# Nanobody variants against a RelE/StbE family toxin

The target is a bacterial RelE/StbE family addiction module toxin.

Target sequence: MPLTDTIIYDSICVMEKKYSVVLTAKTKKMIRKMPVEIQDVFTLLVEDIKQNGAILKNWRNFSALGKNKYHCHLKYNWVACWIWEKGTFIVEIYYAGSRENAPY

Starting nanobody, numbered sequentially along the chain: EVQLLESGGGEVQPGGSLRLSCAASGFAVRLADMSWYRQAPGKQREWVSIISFKGGTNYAESVKGRFTISRDNAKNTLYLQMSSLRAEDTAVYYCARVLFGADSYVSDDDAAYWGQGTLVTVKP

Predicted complex (target, then binder):
């Protein structure tokens, strides 16, 4: 395959992913405790953030929590929370778990 | 309940090939980020390869160009095609579902579910 064709295809794929998502060890532990069905939904959230950033108005109950913090509902009573500073390309998910125990 | 069942391990000569399979149940492989790991005798388990649910792949430098991760979503099965095998590839190979869509190196801490392992032996 010519180098030019490879570059074109690779550039198209790379242009679809603008953001990095970071998880702490604490948050990974929370995710492991969720039912598999909810972990599946969480994976879709991470991919949407990687492509579109922190402002995800198409997610259920998406809202800003103040101080660069945001949340949405994953499914049933499960939620995720993240922090993003405007103008940056790094989003940290700092909570994934029940709405009852959410830090808001 | 989640299960991951590896198969396809065995003995092979240097330069040979094997294909490992990992049959998944309890979740859809098409919605998961899936990885292979391996553990050689007396060594720590190391990451080998990942395929994201969107199909992006990545590999450890030691296997790049020789191993290919793939999946069959209809069969709910993950694969590792191993070619140009070397003695240092001798290990128990584990299938794992990981917690998020990593496009790069992942640690053992990233795995949510593990298989039982399948032994690959590359004879001298």
């Amino acid at each position: 395959m010519p180098l030019t064709d490879t570059i074109i295809y690779d550039s198209i794929c790379v242009m679809e992913k603008k953001y990095s998502v970071v998880l702490t060890a604490k948050t990974k532990k929370m995710i492991r405790k969720m039912p598999v069905e909810i972990q599946d939904v969480f994976t879709l959230l991470v991919e949407d953030i990687k492509q579109n950033g922190a402002i995800l108005k198409n997610w259920r109950n998406f809202s800003a929590l103040g101080k660069n913090k945001y949340h949405c509902h994953l499914k049933y009573n499960w939620v995720a929370c993240w922090i993003w500073e405007k103008g940056t390309f790094i989003v940290e998910i700092y909570y994934a778990g029940s709405r009852e125990n959410a830090p808001y | 309940e989640v299960q991951l069942l590896e198969s396809g391990g065995g003995e092979v000569q240097p330069g040979g090939s094997l294909r490992l399979s990992c049959a998944a149940s309890g979740f859809a492989v098409r919605l998961a980020d899936m990885s292979w790991y391996r553990q050689a005798p007396g060594k720590q388990r190391e990451w080998v390869s990942i395929i994201s649910f969107k199909g992006g792949t990545n590999y450890a430098e030691s296997v790049k160009g020789r191993f290919t991760i793939s999946r069959d979503n209809a069969k709910n099965t993950l694969y590792l095609q191993m070619s140009s095998l070397r003695a240092e590839d001798t290990a128990v190979y584990y299938c794992a579902r990981v917690l998020f869509g990593a496009d790069s190196y992942v640690s053992d801490d990233d795995a949510a579910y593990w298989g039982q392992g399948t032994l690959v032996t590359v004879k001298p």

Every structure and outcome here is predicted, and none rests on a measurement.

## Phe100→Gly

Would Phe100→Gly, in CDR3, make the binder better?

Prediction: Probably, yes, and by a wide margin. The starting nanobody cannot be placed reliably on the target, whereas this variant docks with Gly100 grazing target Leu23, Phe42, Thr43 and Val46. The rigid phenyl ring may fit poorly against this largely hydrophobic patch. The variant becomes the reference, the design on which subsequent mutations are made and judged.

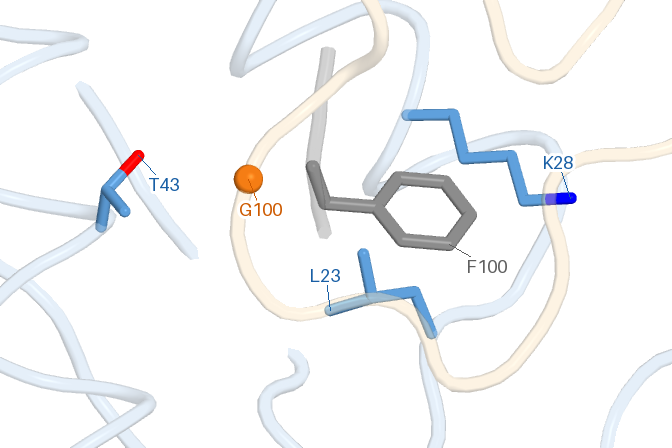
Phe100→Gly, with the old side chain in gray, the new residue in orange, and target Leu23, Lys28 and Thr43 in blue. In every panel, a dashed line is a polar contact in that particular model; some don't hold up in repeat predictions, and the text doesn't count them.

## Gly100→Val/Asp108→Glu

What does Gly100→Val/Asp108→Glu, in CDR3, do to target engagement?

Prediction: Probably much weaker engagement. Val100 rests against target Phe42 and Thr43, but binder Asp103 loses its hydrogen bond to the backbone of target Val21. Neither Asp108 nor Glu108 makes a lasting contact. Branched valine may disturb the loop, although the two mutations cannot be judged separately. Neither is kept.

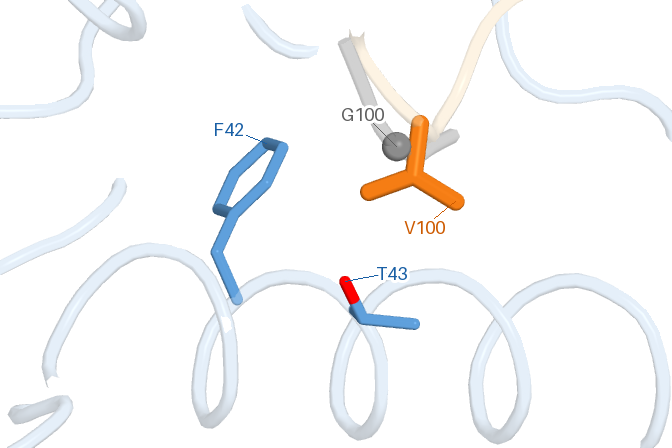
Gly100→Val with target Phe42 and Thr43.

## Leu31→Lys/Ala111→Val

Leu31→Lys/Ala111→Val: keep or toss, binding-wise?

Prediction: Keep; modelled binding improves. In CDR1, Lys31 lies against target Asp40 as leucine does, and in CDR3, Val111 retains alanine's backbone hydrogen bond to target Arg32. A positive charge may suit the acidic neighbour, but the unchanged contacts do not show which mutation helps. Both enter the reference.

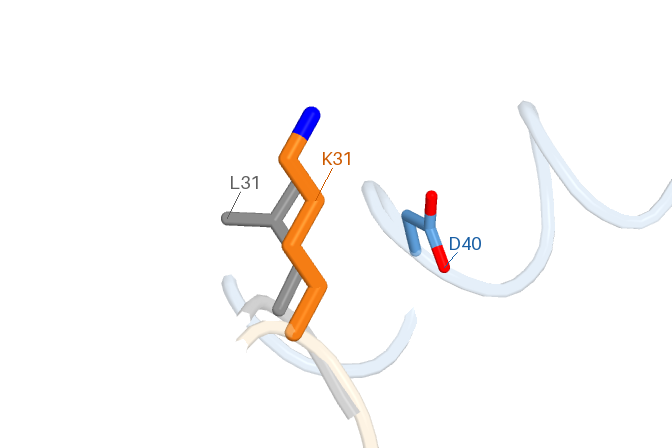
Leu31→Lys with target Asp40.

## Gly56→Met

Would Gly56→Met, in CDR2, improve the binder?

Prediction: Probably not; it looks about the same. Neither residue touches the target consistently, so the added hydrophobic side chain seems to have no partner. Gly56 stays.

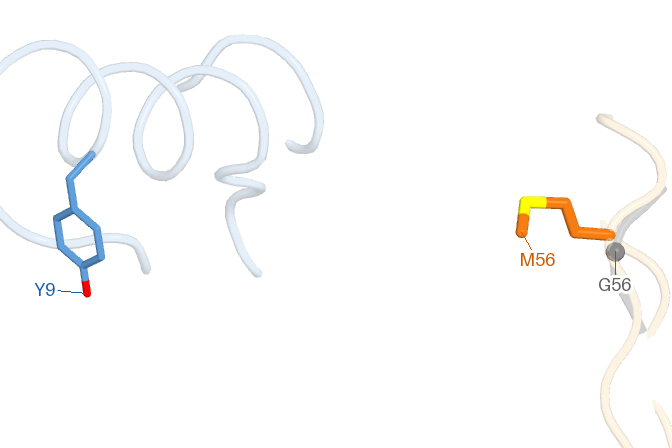
Gly56→Met with target Tyr9.

## Asp103→Ala

What is the consequence of Asp103→Ala, in CDR3, for target engagement?

Prediction: Probably little change. Asp103 forms salt bridges with target Lys17 and Lys50, lies against target Ser20 and hydrogen-bonds to the backbone of target Val21. Alanine merely brushes that valine. The polar contacts may do little more than repay the cost of shedding water. The reference keeps Asp103.

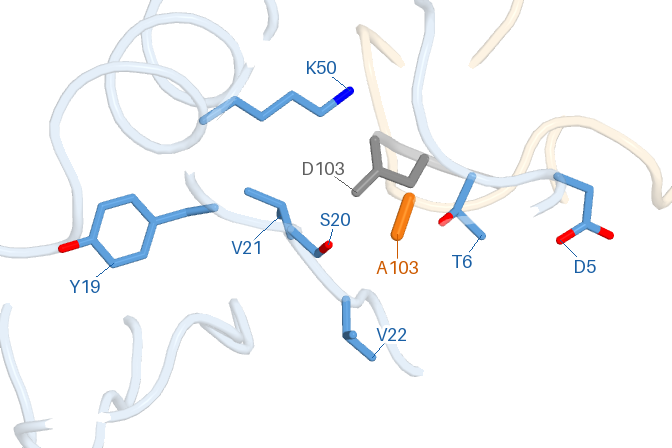
Asp103→Ala with target residues including Ser20, Val21 and Lys50.

## Gly100→Met

Gly100→Met: keep or toss?

Prediction: Keep; binding is expected to improve. Where glycine only skims target Phe42, Thr43 and Val46, methionine nestles against target Val21, Leu23 and Val46. Its flexible, unbranched chain plausibly fits this patch in a way that phenylalanine and valine cannot.

The binder also repositions, giving up the contacts of Ala102 with target Leu23 and Asp103 with target Ser20, plus Val111's backbone hydrogen bond to target Arg32. This variant is the new reference.

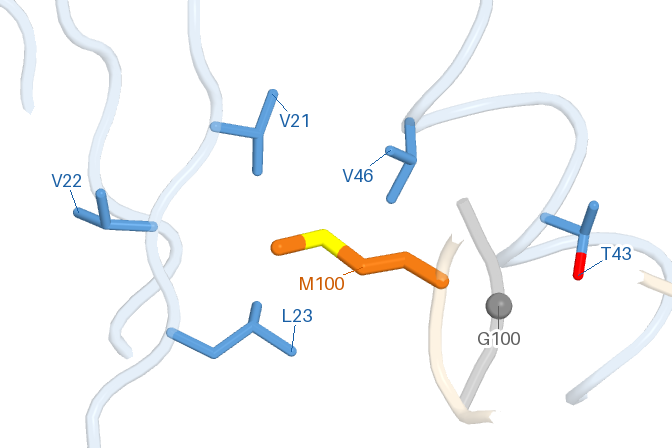
Gly100→Met with target Val21, Val22, Leu23, Thr43 and Val46.

## Asp110→Tyr

Would Asp110→Tyr, in CDR3, make the binder better?

Prediction: Probably not; it looks far worse. Asp110 forms a salt bridge with target Lys28, which neutral, bulky tyrosine cannot reproduce. The variant has no dependable placement on the target, suggesting that this charge pair anchors the loop. Asp110 stays.

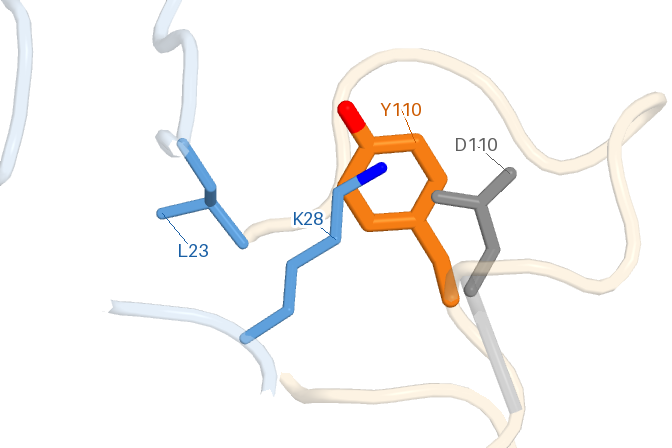
Asp110→Tyr overlaid on the reference pose, with target Leu23 and Lys28.

## Val98→Leu/Met100→Pro

How does Val98→Leu/Met100→Pro, in CDR3, affect engagement?

Prediction: Probably weaker engagement. Position 98 makes no persistent contact either way. The binder moves, and Pro100 meets target Ile31, Gln39, Phe42 and Thr43 instead of methionine's hydrophobic partners. Binder Asp103 gains a salt bridge to target Lys50, but Gly101 loses its backbone hydrogen bond to that lysine, Phe53 leaves target Leu44, and Asp109 loses its salt bridge to target Lys28. Proline's constrained backbone may reshape the loop, though Leu98 could contribute. Both are dropped.

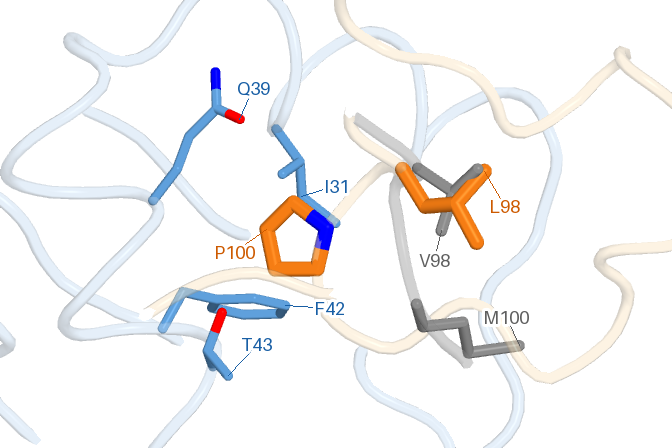
Val98→Leu/Met100→Pro, with the old binder overlaid on the new pose beside target Ile31, Gln39, Phe42 and Thr43.

## Met100→Tyr

Met100→Tyr: keep or toss, binding-wise?

Prediction: Toss; computed binding worsens. Tyrosine still contacts target Leu23 and Val46 but misses target Val21. As with phenylalanine, a stiff ring seems less suited to this patch than a flexible chain.

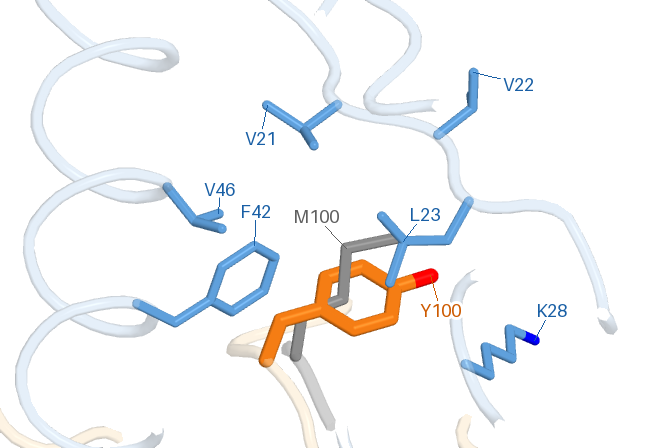
Met100→Tyr with target residues including Val21, Leu23 and Val46.

## Asp33→Thr

Would Asp33→Thr, in CDR1, improve the binder?

Prediction: Probably not; it looks worse. Asp33's glancing contact with target Thr43 disappears. Elsewhere, binder Val111 regains its backbone hydrogen bond to target Arg32, while binder Tyr113 loses its packing against target Val36. The effect may be indirect, since the local contact explains little. Asp33 stays.

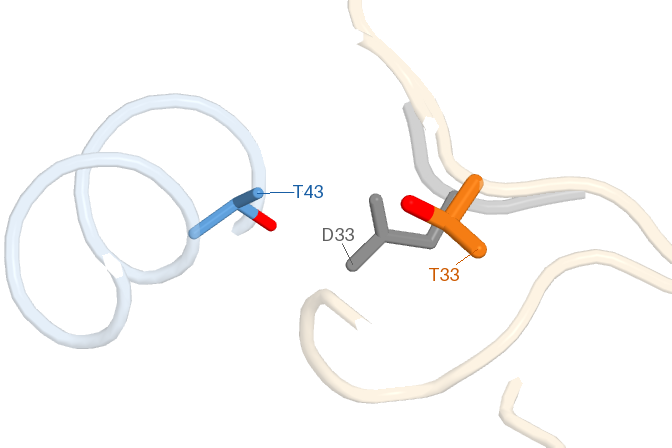
Asp33→Thr with target Thr43.

## Asp110→Arg

What does Asp110→Arg do to target engagement?

Prediction: Probably much weaker engagement. The acidic partner of target Lys28 becomes a positive group likely to repel it, and no reliable complex emerges. Together with the tyrosine variant, this points to a need for negative charge here. The reference is unchanged.

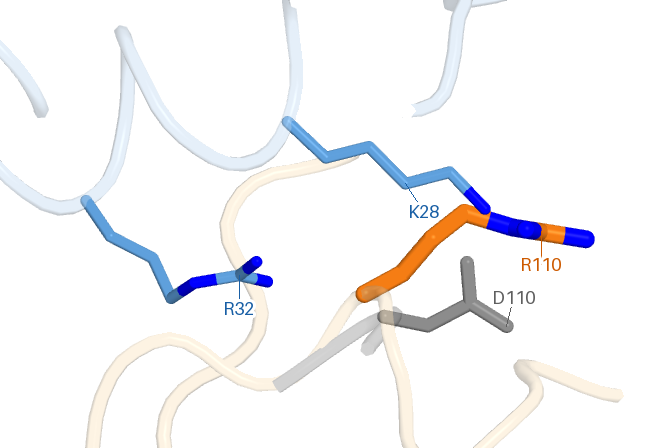
Asp110→Arg overlaid on the reference pose, with target Lys28 and Arg32.

## Arg97→Tyr

Arg97→Tyr, in CDR3: keep or toss?

Prediction: Toss; predicted binding worsens sharply. Arg97 forms a salt bridge with target Asp40. Tyrosine lacks the charge for this, and the binder's placement becomes uncertain, so the pair is probably another anchor.

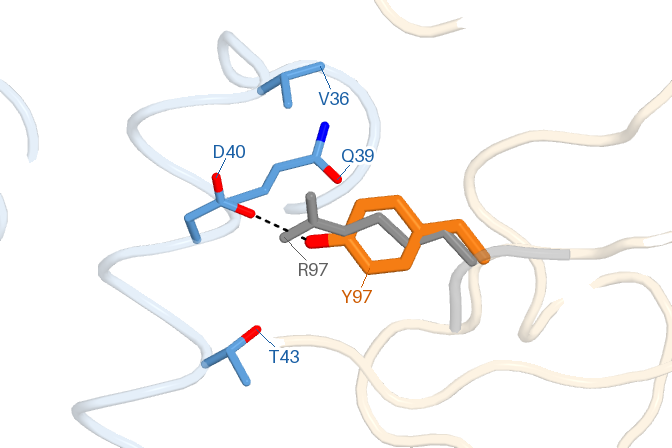
Arg97→Tyr with target Val36, Gln39, Asp40 and Thr43.

## Lys31→Ile/Leu99→Ile

Would Lys31→Ile/Leu99→Ile, in CDR1 and CDR3, make the binder better?

Prediction: Probably not; it looks far worse. Both positions keep their partners: target Asp40 for Ile31, and target Lys28, Ile31 and Arg32 for Ile99. However, binder Gly101 loses its backbone hydrogen bond to target Lys50, and binder Asp109 its salt bridge to target Lys28. Branching nearer the backbone at 99, lost charge at 31, or both could be responsible. Neither mutation is kept.

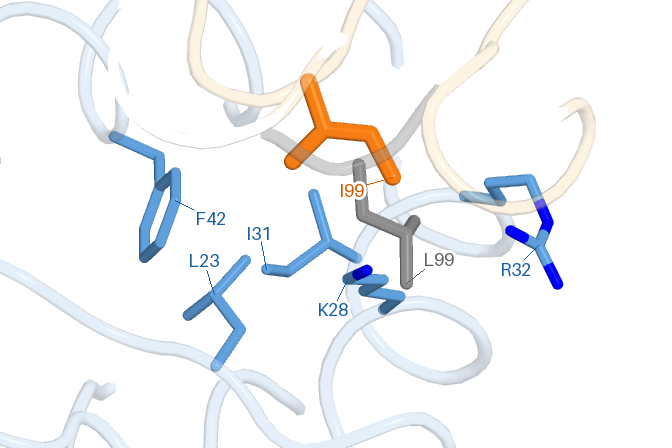
Leu99→Ile with target Leu23, Lys28, Ile31, Arg32 and Phe42.

## Leu99→Arg

What is the consequence of Leu99→Arg for engagement?

Prediction: Probably far weaker engagement. Leucine sits among target Lys28, Ile31 and Arg32, whereas the arginine variant finds no convincing docking arrangement. Arginine presumably disrupts nonpolar packing and brings positive charge to an already basic site. Leu99 stays.

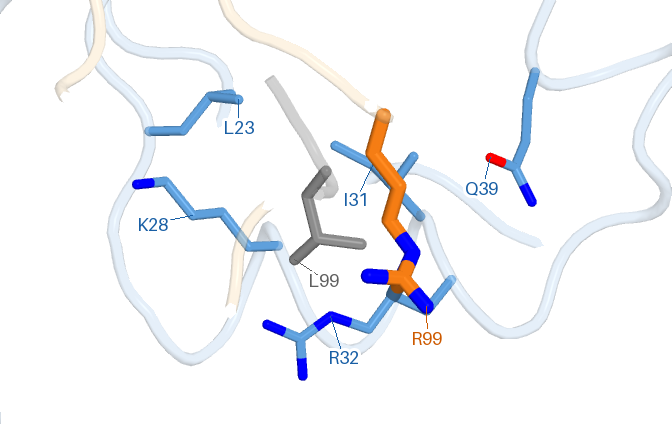
Leu99→Arg with target Leu23, Lys28, Ile31, Arg32 and Gln39.

## Met100→Val

Met100→Val: keep or toss, binding-wise?

Prediction: Toss; binding is expected to weaken. Valine contacts target Leu23, Phe42 and Val46 but, like tyrosine, misses target Val21. Hydrophobicity alone appears insufficient without methionine's reach and flexibility.

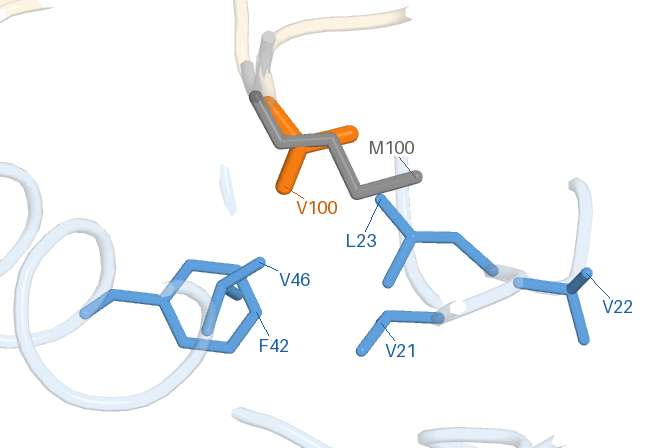
Met100→Val with target Val21, Val22, Leu23, Phe42 and Val46.

## Phe53→Trp/Gly101→Val

Would Phe53→Trp/Gly101→Val, in CDR2 and CDR3, improve the binder?

Prediction: Probably not; it looks much worse. Phe53 lies along the target's helical Thr43, Leu44 and Glu47, while tryptophan only grazes the glutamate. Val101 contacts target Leu23, Phe42 and Val46 in place of glycine's backbone hydrogen bond to target Lys50.

The binder shifts, bringing Met100 against target Thr43 but drawing Phe27, Lys31 and Lys54 off target Val36, Asp40 and Glu47, respectively. Extra bulk at either mutated site could cause this. Both mutations are dropped.

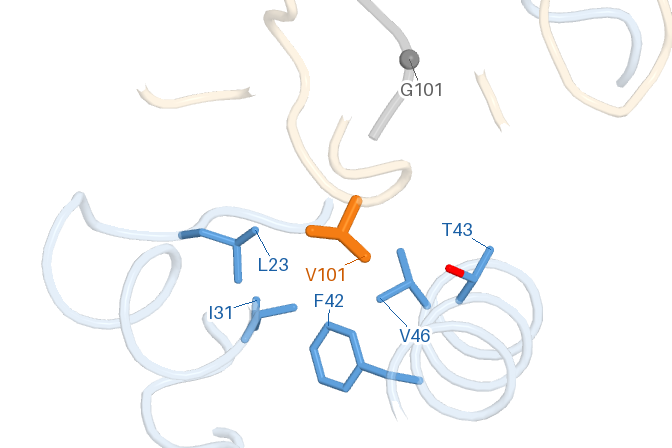
Gly101→Val, with the old binder overlaid on the new pose beside target Leu23, Ile31, Phe42, Thr43 and Val46.

## Phe27→Tyr/Ala112→Trp

How does Phe27→Tyr/Ala112→Trp, in CDR1 and CDR3, affect engagement?

Prediction: Probably weaker engagement. Trp112 presses against target Ile31, Arg32 and Gln39, where alanine only brushes the latter two. But the binder moves: Tyr27 keeps just a trace of phenylalanine's contact with target Val36, and framework Val2 loses its hold there. Binder Leu99 trades target Lys28 and Ile31 for target Leu23, Phe42 and Val46. The new contacts apparently fail to offset the losses, though neither mutation can be blamed alone. The reference stands.

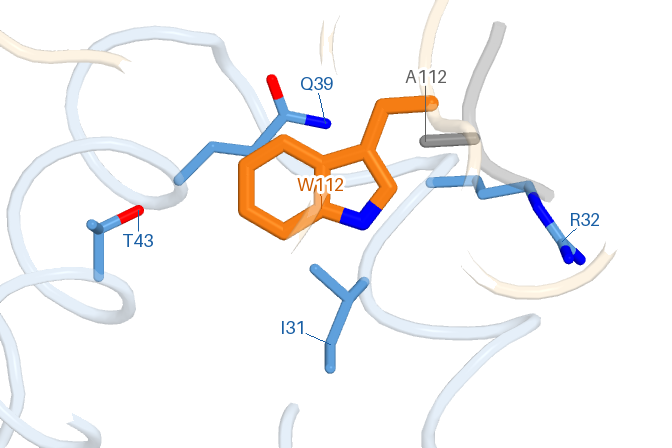
Ala112→Trp with target Ile31, Arg32, Gln39 and Thr43.

## What this target wants from a binder

The best-ranked variant carries Leu31→Lys/Phe100→Met/Ala111→Val. Its interface is confidently modelled, and it is predicted to bind far better than the start.

Its sequence: EVQLLESGGGEVQPGGSLRLSCAASGFAVRKADMSWYRQAPGKQREWVSIISFKGGTNYAESVKGRFTISRDNAKNTLYLQMSSLRAEDTAVYYCARVLMGADSYVSDDDVAYWGQGTLVTVKP

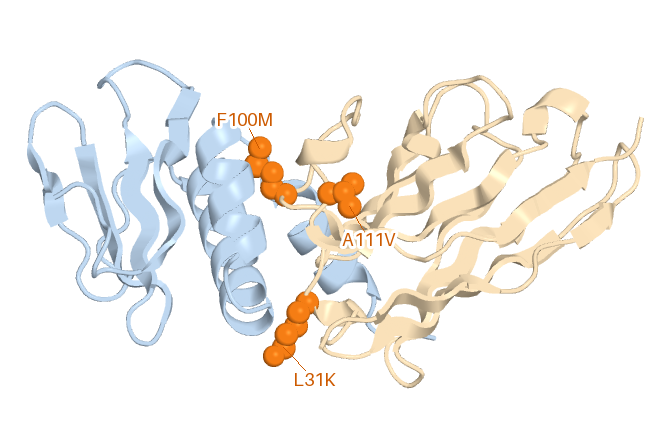
The whole complex, with the target pale blue, the binder pale orange and the side chains from Leu31→Lys/Phe100→Met/Ala111→Val as orange spheres.

The predictions favor a CDR3 that combines matched charges with well-fitted aliphatic side chains. Binder Arg97 pairs with target Asp40, and binder Asp109 and Asp110 with target Lys28. Leu99 suits the target's Lys28, Ile31 and Arg32, while long, flexible Met100 reaches its Val21, Leu23 and Val46. Small Gly101 supplies a backbone hydrogen bond to target Lys50.

Around this core, the favored model places binder Phe53 on target Thr43, Leu44 and Glu47, and binder Lys31 and Lys54 beside the target's acidic Asp40 and Glu47. Binder Val2, Phe27 and Tyr113 give target Val36 a hydrophobic cover.

The predictions disfavor losing the charge at binder position 97 or 110, adding a positive one at 99, using an aromatic or short branched residue at 100, and putting threonine at 33. Enlarging 53 and 101 together, or 27 and 112 together, also looks costly, whereas methionine at 56 and alanine at 103 appear neutral.